Stepwise Redesign of a Minibinder Against a BlaI Family Repressor

The target was a BlaI family transcriptional regulator, a penicillinase repressor from Eubacteriales, and the chain used may be only one domain of it. Repressors of this family switch off genes for resistance to penicillin-type antibiotics. The binder was a minibinder of 94 residues. Both chains are numbered sequentially.

Target sequence: MRLSDSEWKIADCLWKNESMTITELTHELSPDTGWSKNTIITLLKRMIDKGAVTYVQEDRAKRFCPVIDRTEAELEETTSFLDKVYKGNIGLMISNLIGSEQLTEEQLEELRKIIKEG
Starting binder sequence: QSEEEERRARYFRRRLYAFLKRNPAFRREFFRAFQAGDEELLFLLFRAFQRYALGVDDDEEVYRMYRFLFEDDDNFGFELLEFLQELEEEEEEQ

Backbone model:
């Protein structure tokens, strides 16, 4: 299951706060996105239909929670991108990142450490 | 007062749901506007419903009810979207 870019923003909020109402999500996301409450509702409904989010009814509001955890969603997105764009060739993906000089020295050192330990 | 607004909102909700069930063309435009995030079109459709189905001509009253249901209430928009999706599914099965 994959989340759209907009759905990721909602998921980040839910993972950070464990659960949120629609009003809380709107307050958190509207400053950076300009999204209305109706946009938040539409995205939440898509995420529920996908099985990414669920909710419980409180007194006057629904409280939404993530169904999948962050690590699971991250792995699925990474794997899908690798397969789609690089046809599973992780060596090509890493070579492109290194060759493009898009990585900072700190990021390169972190990558080297992970490869040696893994 | 707040209790008066809640009573008016329950009446509006019931009448809106009935109207959407009986008017497929209006329902399709309403659903499209909602899903696209077209707040201006959604308001205009809500105003048309209030003016022509309910006889509400006061633009301040129309706007106040829109804000109460779509901006202030945490449940109405979500439940309306579920209602619209259920109607679409029923039509596809027939």
């Amino acid at each position: 299951m994959r989340l759209s870019d907009s759905e990721w923003k909602i998921a980040d909020c839910l993972w950070k706060n464990e659960s949120m109402t629609i009003t809380e999500l709107t307050h958190e996301l509207s400053p950076d996105t300009g999204w209305s409450k109706n946009t938040i509702i539409t995205l939440l409904k898509r995420m529920i239909d996908k099985g990414a989010v669920t909710y419980v009814q409180e007194d006057r509001a629904k409280r939404f929670c993530p169904v999948i955890d962050r690590t699971e969603a991250e792995l699925e997105e990474t794997t899908s991108f690798l397969d789609k764009v690089y046809k599973g060739n992780i060596g090509l993906m890493i070579s492109n990142l290194i060759g493009s000089e898009q990585l900072t020295e700190e990021q390169l050192e972190e990558l080297r450490k992970i490869i040696k330990e893994g | 007062q707040s209790e008066e607004e809640e009573r008016r909102a329950r009446y509006f909700r019931r009448r809106l749901y009935a109207f959407l069930k009986r008017n497929p063309a209006f329902r399709r435009e309403f659903f499209r506007a909602f899903q696209a995030g077209d707040e201006e079109l959604l308001f205009l459709l809500f105003r048309a419903f209030q003016r022509y189905a309910l006889g509400v001509d006061d633009d301040e009253e129309v706007y106040r009810m829109y804000r109460f249901l779509f901006e202030d209430d945490d449940n109405f928009g979500f439940e309306l979207l579920e209602f619209l999706q259920e109607l679409e599914e029923e039509e596809e099965e027939q």

Every structure described here, and every gain, loss or lack of change, was computed and not measured.

The site on the target combined helices, strands and loops. Its nonpolar part included Ile22, Ile41, Ile48, Tyr55 and Phe64. Around this lay positive charges, on Lys37, Lys45, Arg46, Arg60 and Lys62, and polar groups such as Ser36, Asn38 and Thr42. In the starting binder, Phe78 and Leu81 of the fifth helix covered much of the nonpolar part, while Phe34 of the second helix rested against Asn38 and Ile41. Glu39, Asp74, Asn75 and Glu79 supplied polar or charged contacts around them. Each mutant below was built on the incumbent, meaning the best design so far, and was compared with it.

The first mutant carried Gln85 to Glu, in the fifth helix. Gln85 had lain against the target's Lys45. The mutant ranked about level with the starting design, which remained the incumbent. Glu85 kept the contact and added a salt bridge with Lys45, but it also sat close to the target's Asp49. Repulsion between those like charges may have offset the gain. Elsewhere, the binder's Glu6 formed a salt bridge with the target's Arg60.

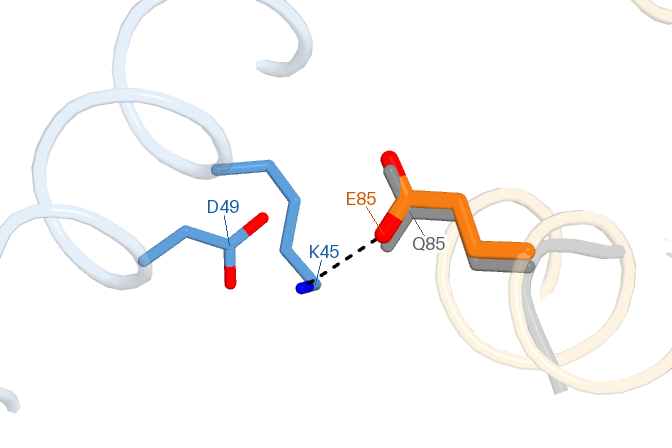
Close-up of Gln85 to Glu beside the target's Lys45 and Asp49, with the old side chain in gray, the new one in orange and target residues in blue. Each close-up shows one of several predicted models, with close polar atoms joined by dashes; the discussion ignores those that don't recur across predictions.

Next came Ala18 to Arg, in the first helix, where Ala18 had no lasting contact with the target. By the model, the mutant was neither more nor less likely to bind, and the incumbent stayed. Arg18 made no lasting contact either. The likely reason is simply that this position lies away from the interface.

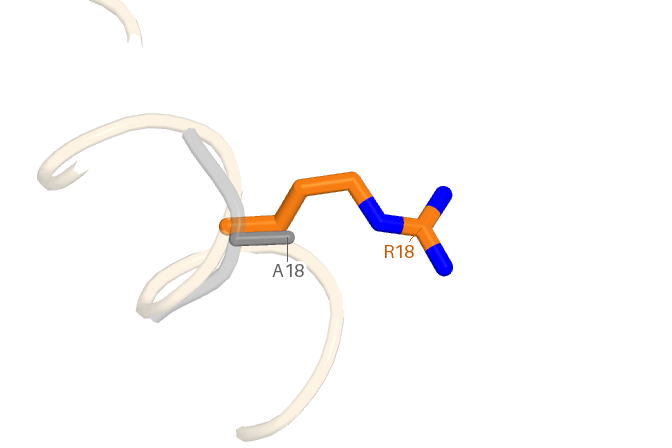
Close-up of Ala18 to Arg, with no target residue close enough to be drawn.

The following mutation was Leu81 to Gln. Leu81, in the fifth helix, had rested against the target's Ile41 and Lys45. This mutant was predicted to bind worse, so it was set aside. Gln81 still touched both residues, and its side chain gained hydrogen bonds to Thr42 and to the backbone of Asn38. Phe78 also reached Ile22, but Phe34 lost its contact with Ile41, and Gln85 its contact with Lys45. The new hydrogen bonds probably did not repay the cost of placing a polar side chain where a nonpolar one had met Ile41.

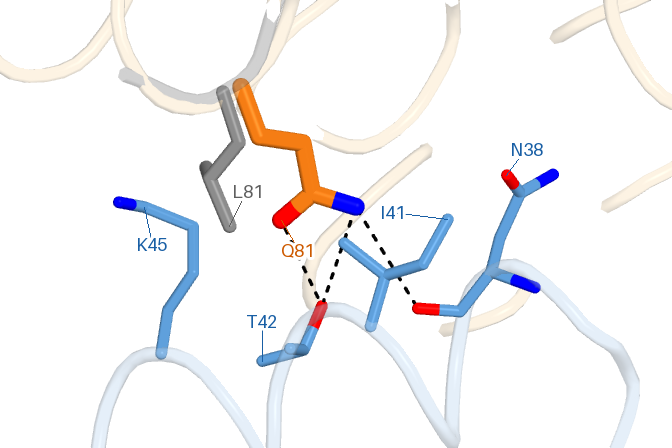
Close-up of Leu81 to Gln near the target's Asn38, Ile41, Thr42 and Lys45.

Tyr11 to Arg altered another position in the first helix with no lasting target contact. The mutant was computed to be neutral, and the incumbent was kept. Arg11 did not reach the target. The hydrogen bond from Asn75 to the target's Lys62 disappeared from the model, yet the ranking hardly moved, and the contacts do not say why.

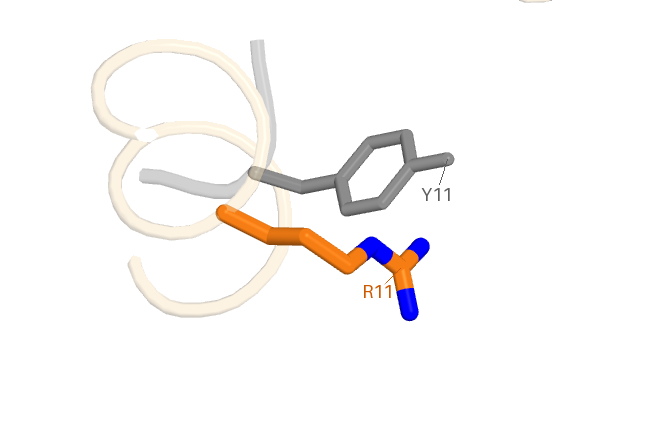
Close-up of Tyr11 to Arg, with no target residue close enough to be drawn.

Another mutant combined Glu39 to Asp, Leu54 to Val, Asn75 to Asp and Gln85 to Glu. Glu39, in the third helix, had hydrogen-bonded to the target's Ser36 and Asn38. Leu54, in the same helix, had no lasting target contact. Asn75, in a loop, had hydrogen-bonded to Lys62 and to the backbone of Arg60, and Gln85 had touched Lys45. The combination ranked higher than the starting design and became the incumbent, with all four mutations carried forward. Asp39 kept both hydrogen bonds, and Val54 stayed clear of the target. Asp75 formed a salt bridge with Lys62, bonded to that residue's backbone and lay against Ala61. Glu85 again paired with Lys45 near Asp49, while Asp74 lost its salt bridge with Lys37. The opposite charges of Asp75 and Lys62 offer a plausible reason for the gain, but only the mutation at 85 had been tried alone, where it was neutral, so the credit cannot be divided.

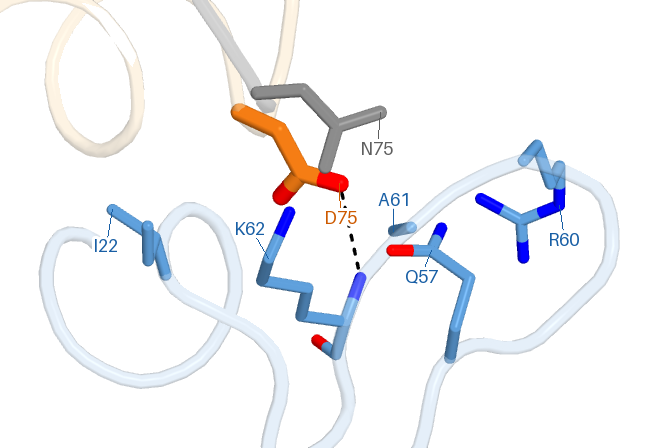
Close-up of Asn75 to Asp near the target's Ile22, Gln57, Arg60, Ala61 and Lys62.

From this incumbent, one mutant joined Phe34 to Tyr, Asp74 to Lys, Asp75 to Tyr and Glu85 to Leu. Phe34 had lain against Asn38 and Ile41. Asp74 had hydrogen-bonded to Thr21 and Thr23 and touched Ala61, Asp75 had paired with Lys62, and Glu85 with Lys45. The mutant was predicted to bind far worse, and the incumbent stood. The model could not place it reliably on the target, so no new contacts can be described. Removing three negative charges from a binder facing a positively charged site may have contributed, though the mutations were not separated.

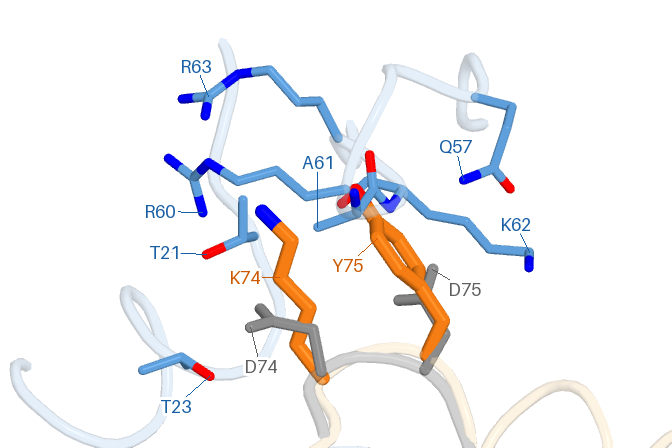
Close-up of Asp75 to Tyr and Asp74 to Lys, with the mutant laid onto the earlier design's pose, near the target's Thr21, Thr23, Gln57, Arg60, Ala61, Lys62 and Arg63.

A further mutant carried Glu6 to Leu and Arg15 to Glu in the first helix, with Asp59 to Glu and Asp72 to Pro in the fourth. The first three positions had no lasting target contact, and Asp72 only grazed Lys37. The mutant ranked far lower and was dropped. None of the new side chains held a lasting contact. Gln35 now rested against Thr42, while Asp39 lost its hydrogen bond to Ser36. These small changes do not explain so large a drop. Proline is known to disturb helices, which makes Pro72 a suspect, but it was not tested alone.

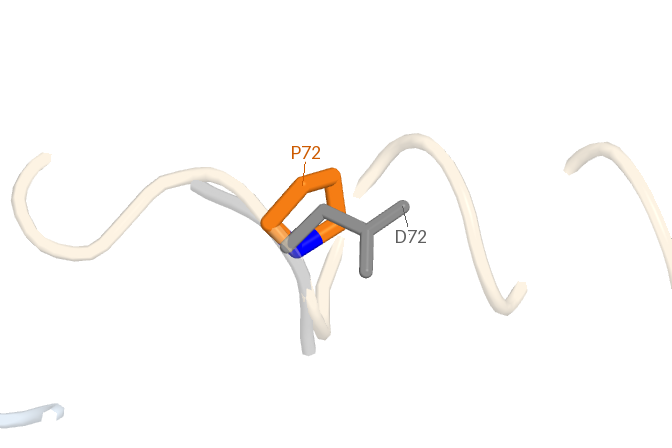
Close-up of Asp72 to Pro, with no target residue close enough to be drawn.

Asp39 to His was then tried alone. Asp39, in the third helix, had hydrogen-bonded to the target's Ser36 and Asn38. The mutant was less likely to bind, by the model, and the incumbent was retained. His39 made neither hydrogen bond and met Ser36 only lightly. Loss of those bonds is the likely reason.

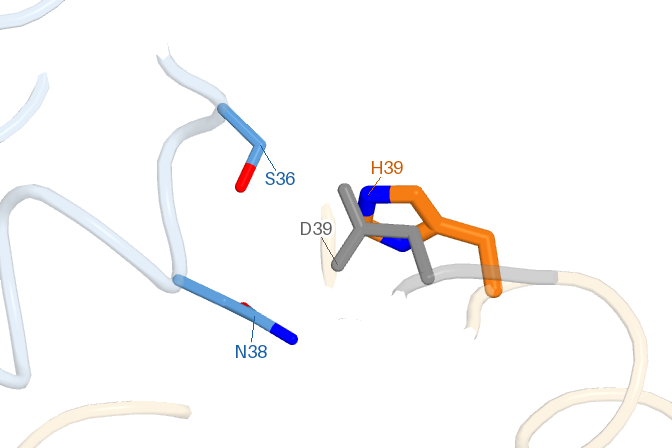
Close-up of Asp39 to His near the target's Ser36 and Asn38.

The next single mutation was Gly37 to Met, in the loop after the second helix. Gly37 had made only slight contact with the target's Thr39. The mutant was predicted to bind better and became the new incumbent, carrying Met37 forward. Met37 lay against Thr39, Thr42 and Leu43. The backbones of Phe34 and Gln35 gained hydrogen bonds to Thr42 and Arg46, and Leu42 now touched Asn38. In exchange, Phe34 left Ile41, and Asp74 lost its bond to the backbone of Thr23. The likely reason is that methionine offers a long nonpolar side chain where glycine has none.

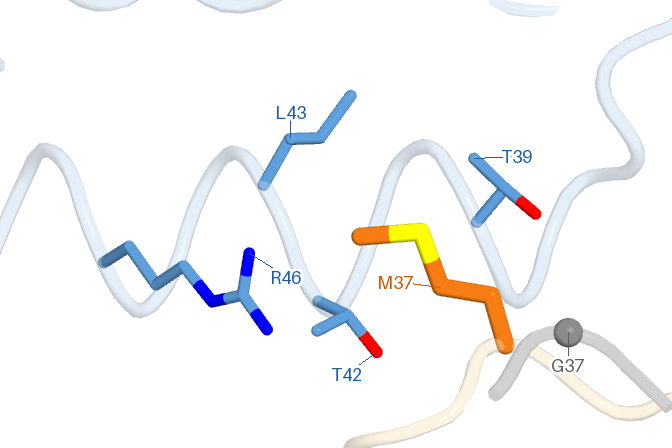
Close-up of Gly37 to Met near the target's Thr39, Thr42, Leu43 and Arg46.

Asp39 to Asn, Tyr66 to His, Phe78 to Leu and Glu79 to Ile were made together. Asp39 had bonded to Ser36 and Asn38, and Tyr66, in the fourth helix, to Asn38. Phe78 had covered Ile22, Ile41, Ile48, Tyr55, Lys62 and Phe64, and Glu79 had formed a salt bridge with Lys62. The mutant was computed to be strongly unfavorable, and the incumbent remained. Asn39 kept only the bond to Ser36, His66 lost the one to Asn38, and Ile79 just brushed Lys62. Leu78 no longer reached Ile22, Ile48 or Tyr55. Asp74 regained its salt bridge with Lys37 and bonds to the backbones of Ile22 and Thr23, but the backbone of Asp73 lost its bond to Lys37. Leucine's smaller size may explain part of the loss, though the shares are unknown.

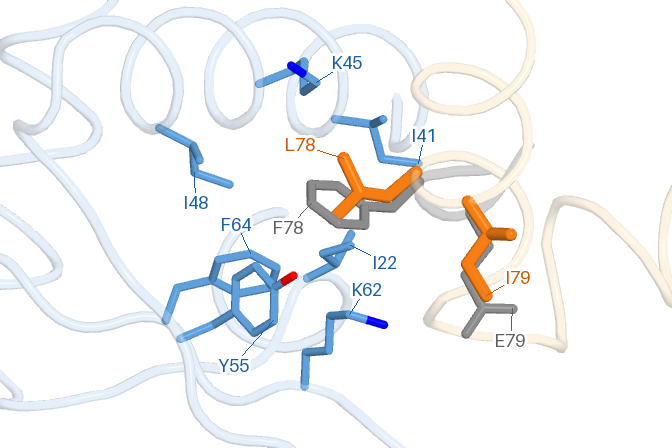
Close-up of Phe78 to Leu and Glu79 to Ile near the target's Ile22, Ile41, Lys45, Ile48, Tyr55, Lys62 and Phe64.

Asp74 to Lys was also tested alone. Asp74, in the loop before the fifth helix, had hydrogen-bonded to Thr23 and rested against Ala61. The mutant was predicted to bind far worse and was not kept. Lys74 lost the bond to Thr23 and lay against Arg60 and Ala61, and Leu42 lost its contact with Asn38. Repulsion between Lys74 and the target's Arg60, both positive, is the likely reason.

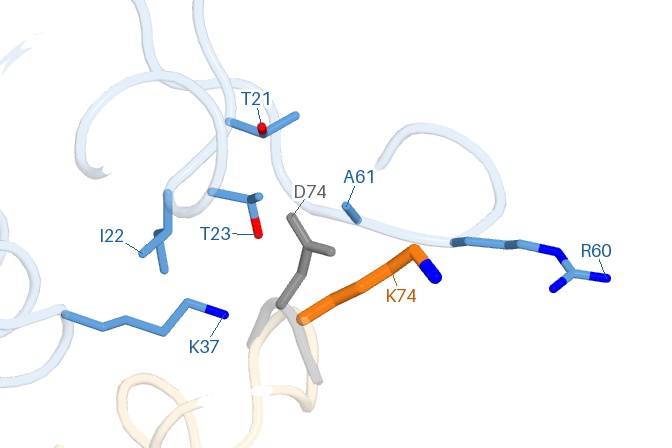
Close-up of Asp74 to Lys near the target's Thr21, Ile22, Thr23, Lys37, Arg60 and Ala61.

Another combination held Phe34 to Asn, Asp72 to Glu, Asp74 to Gln and Gly77 to Tyr. Phe34 had touched Asn38, with its backbone bonded to Thr42. Asp72 had grazed Lys37, Asp74 had bonded to Thr23, and Gly77 had lightly met Ile41. The mutant ranked far lower, leaving the incumbent in place. Yet Gln74 bonded to Thr21, Thr23 and nearby backbone, and Tyr77 lay against Asn38 and Ile41. Asn34 shifted to Thr42, and Glu72 still only grazed Lys37. One clear loss was the salt bridge between Asp75 and Lys62, which may have mattered, but the contacts as a whole do not account for the drop.

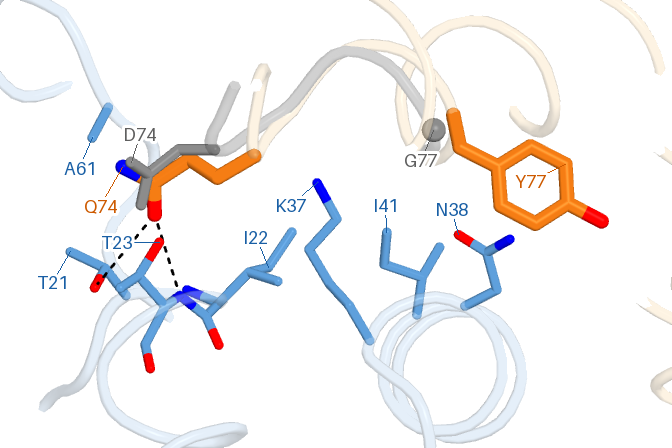
Close-up of Asp74 to Gln and Gly77 to Tyr near the target's Thr21, Ile22, Thr23, Lys37, Asn38, Ile41 and Ala61.

Met37 to Glu, Asp75 to Glu, Gly77 to Ile and Leu81 to Ile followed as a set. Met37 had lain against Thr39, Thr42 and Leu43, and Asp75 had paired with Lys62. Gly77 had lightly met Ile41, while Leu81 had rested against Ile41 and Lys45. By the model, this mutant was much less likely to bind, and the incumbent held. No trustworthy placement emerged, so its contacts are unknown. Putting a charge in place of nonpolar Met37 may have hurt, but the set does not isolate it.

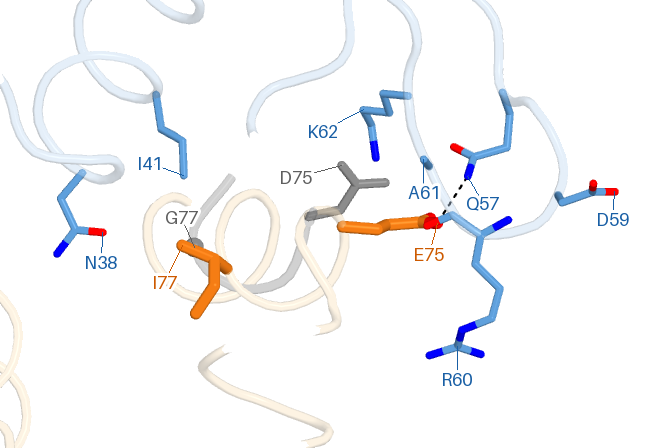
Close-up of Asp75 to Glu and Gly77 to Ile near the target's Asn38, Ile41, Gln57, Asp59, Arg60, Ala61 and Lys62.

The next mutant joined Phe34 to Tyr, Glu71 to Asp, Glu82 to Gln and Glu85 to Tyr. Phe34 had touched Asn38 and bonded to Thr42 through its backbone, as Glu71 had to Lys37. Glu82 and Glu85 had both rested against Lys45, the latter also with a salt bridge. The ranking was essentially unchanged, so the incumbent stayed. Tyr34 and Asp71 kept their predecessors' contacts, Gln82 bonded to Tyr55, and Tyr85 still lay against Lys45. Tyrosine's aromatic ring probably lets it stand in for Phe34.

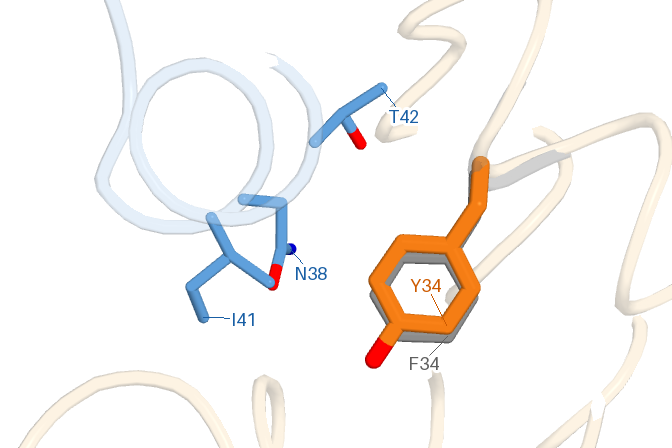
Close-up of Phe34 to Tyr near the target's Asn38, Ile41 and Thr42.

Gln35 to Arg, Met37 to Gly, Arg51 to Ala and Asp59 to Leu were then combined. The backbone of Gln35 had bonded to Arg46, and Met37 had covered Thr39, Thr42 and Leu43. Arg51 and Asp59 had no lasting target contact. The mutant was predicted to bind worse and was rejected. Arg35 and Gly37 made only slight contacts, and Tyr66 lost its bond to Asn38, although Phe34 returned to Ile41 and Asp74 bonded to the backbones of Ile22 and Thr23. Loss of methionine's nonpolar side chain is a likely contributor, in keeping with the earlier single mutation there.

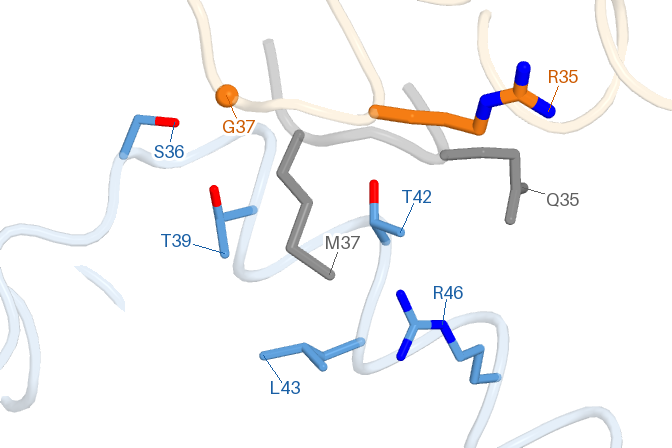
Close-up of Met37 to Gly and Gln35 to Arg near the target's Ser36, Thr39, Thr42, Leu43 and Arg46.

The last mutant brought together Asp72 to Asn, Phe78 to Leu, Leu81 to Lys and Glu85 to Tyr. Asp72 had grazed Lys37, Phe78 had covered the nonpolar patch, Leu81 had lain against Ile41 and Lys45, and Glu85 had paired with Lys45. It was computed to be highly unfavorable, and the incumbent was unchanged. The model found no dependable placement. Lys81 would bring a positive charge toward the target's Lys45, a possible reason among several.

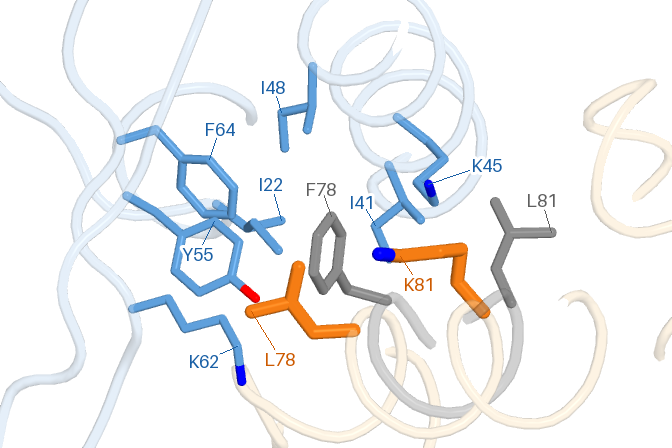
Close-up of Phe78 to Leu and Leu81 to Lys, with the mutant laid onto the earlier design's pose, near the target's Ile22, Ile41, Lys45, Ile48, Tyr55, Lys62 and Phe64.

The overall best was therefore the mutant that introduced Met37, which also carried Asp39, Val54, Asp75 and Glu85. It was predicted to bind far better than the starting design.

Final binder sequence: QSEEEERRARYFRRRLYAFLKRNPAFRREFFRAFQAMDDELLFLLFRAFQRYAVGVDDDEEVYRMYRFLFEDDDDFGFELLEFLEELEEEEEEQ

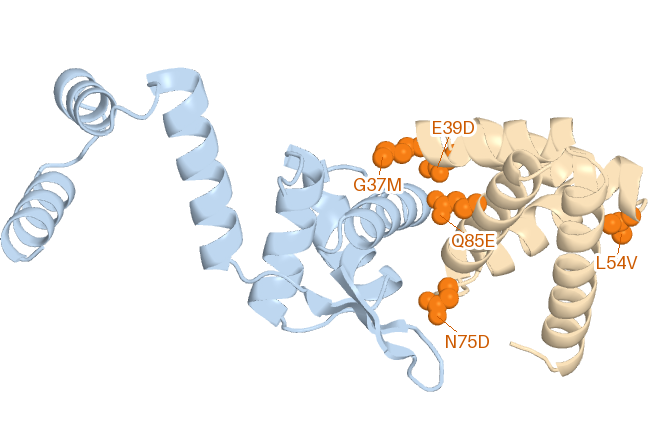
The whole final complex, with the target in pale blue, the binder in pale orange and the side chains that differ from the start as orange spheres.

Taken together, the predictions favor a binder that fills the target's nonpolar patch and places negative charge beside its lysines. Position 81 wants a nonpolar side chain, since glutamine alone ranked lower; leucine is the proven choice within the model, as isoleucine appeared only in a failed set. Phenylalanine is favored at 78, though leucine was tried there only in company. Position 37 favors methionine over glycine. At 34 an aromatic residue seems to suit, with tyrosine tolerated in one set.

Among the polar positions, aspartate is favored at 74, where lysine alone was strongly unfavorable, and at 39, where histidine alone was unfavorable. Asp75 and Glu79 both pair with Lys62, and Tyr66 bonds to Asn38; keeping them is sensible, but none was tested alone from the final design. Position 85 looks more forgiving, because glutamine and glutamate ranked alike. Positions 11 and 18 appear to matter little. What to avoid is positive charge near Arg60, polar groups against Ile41 and, more tentatively, proline at 72.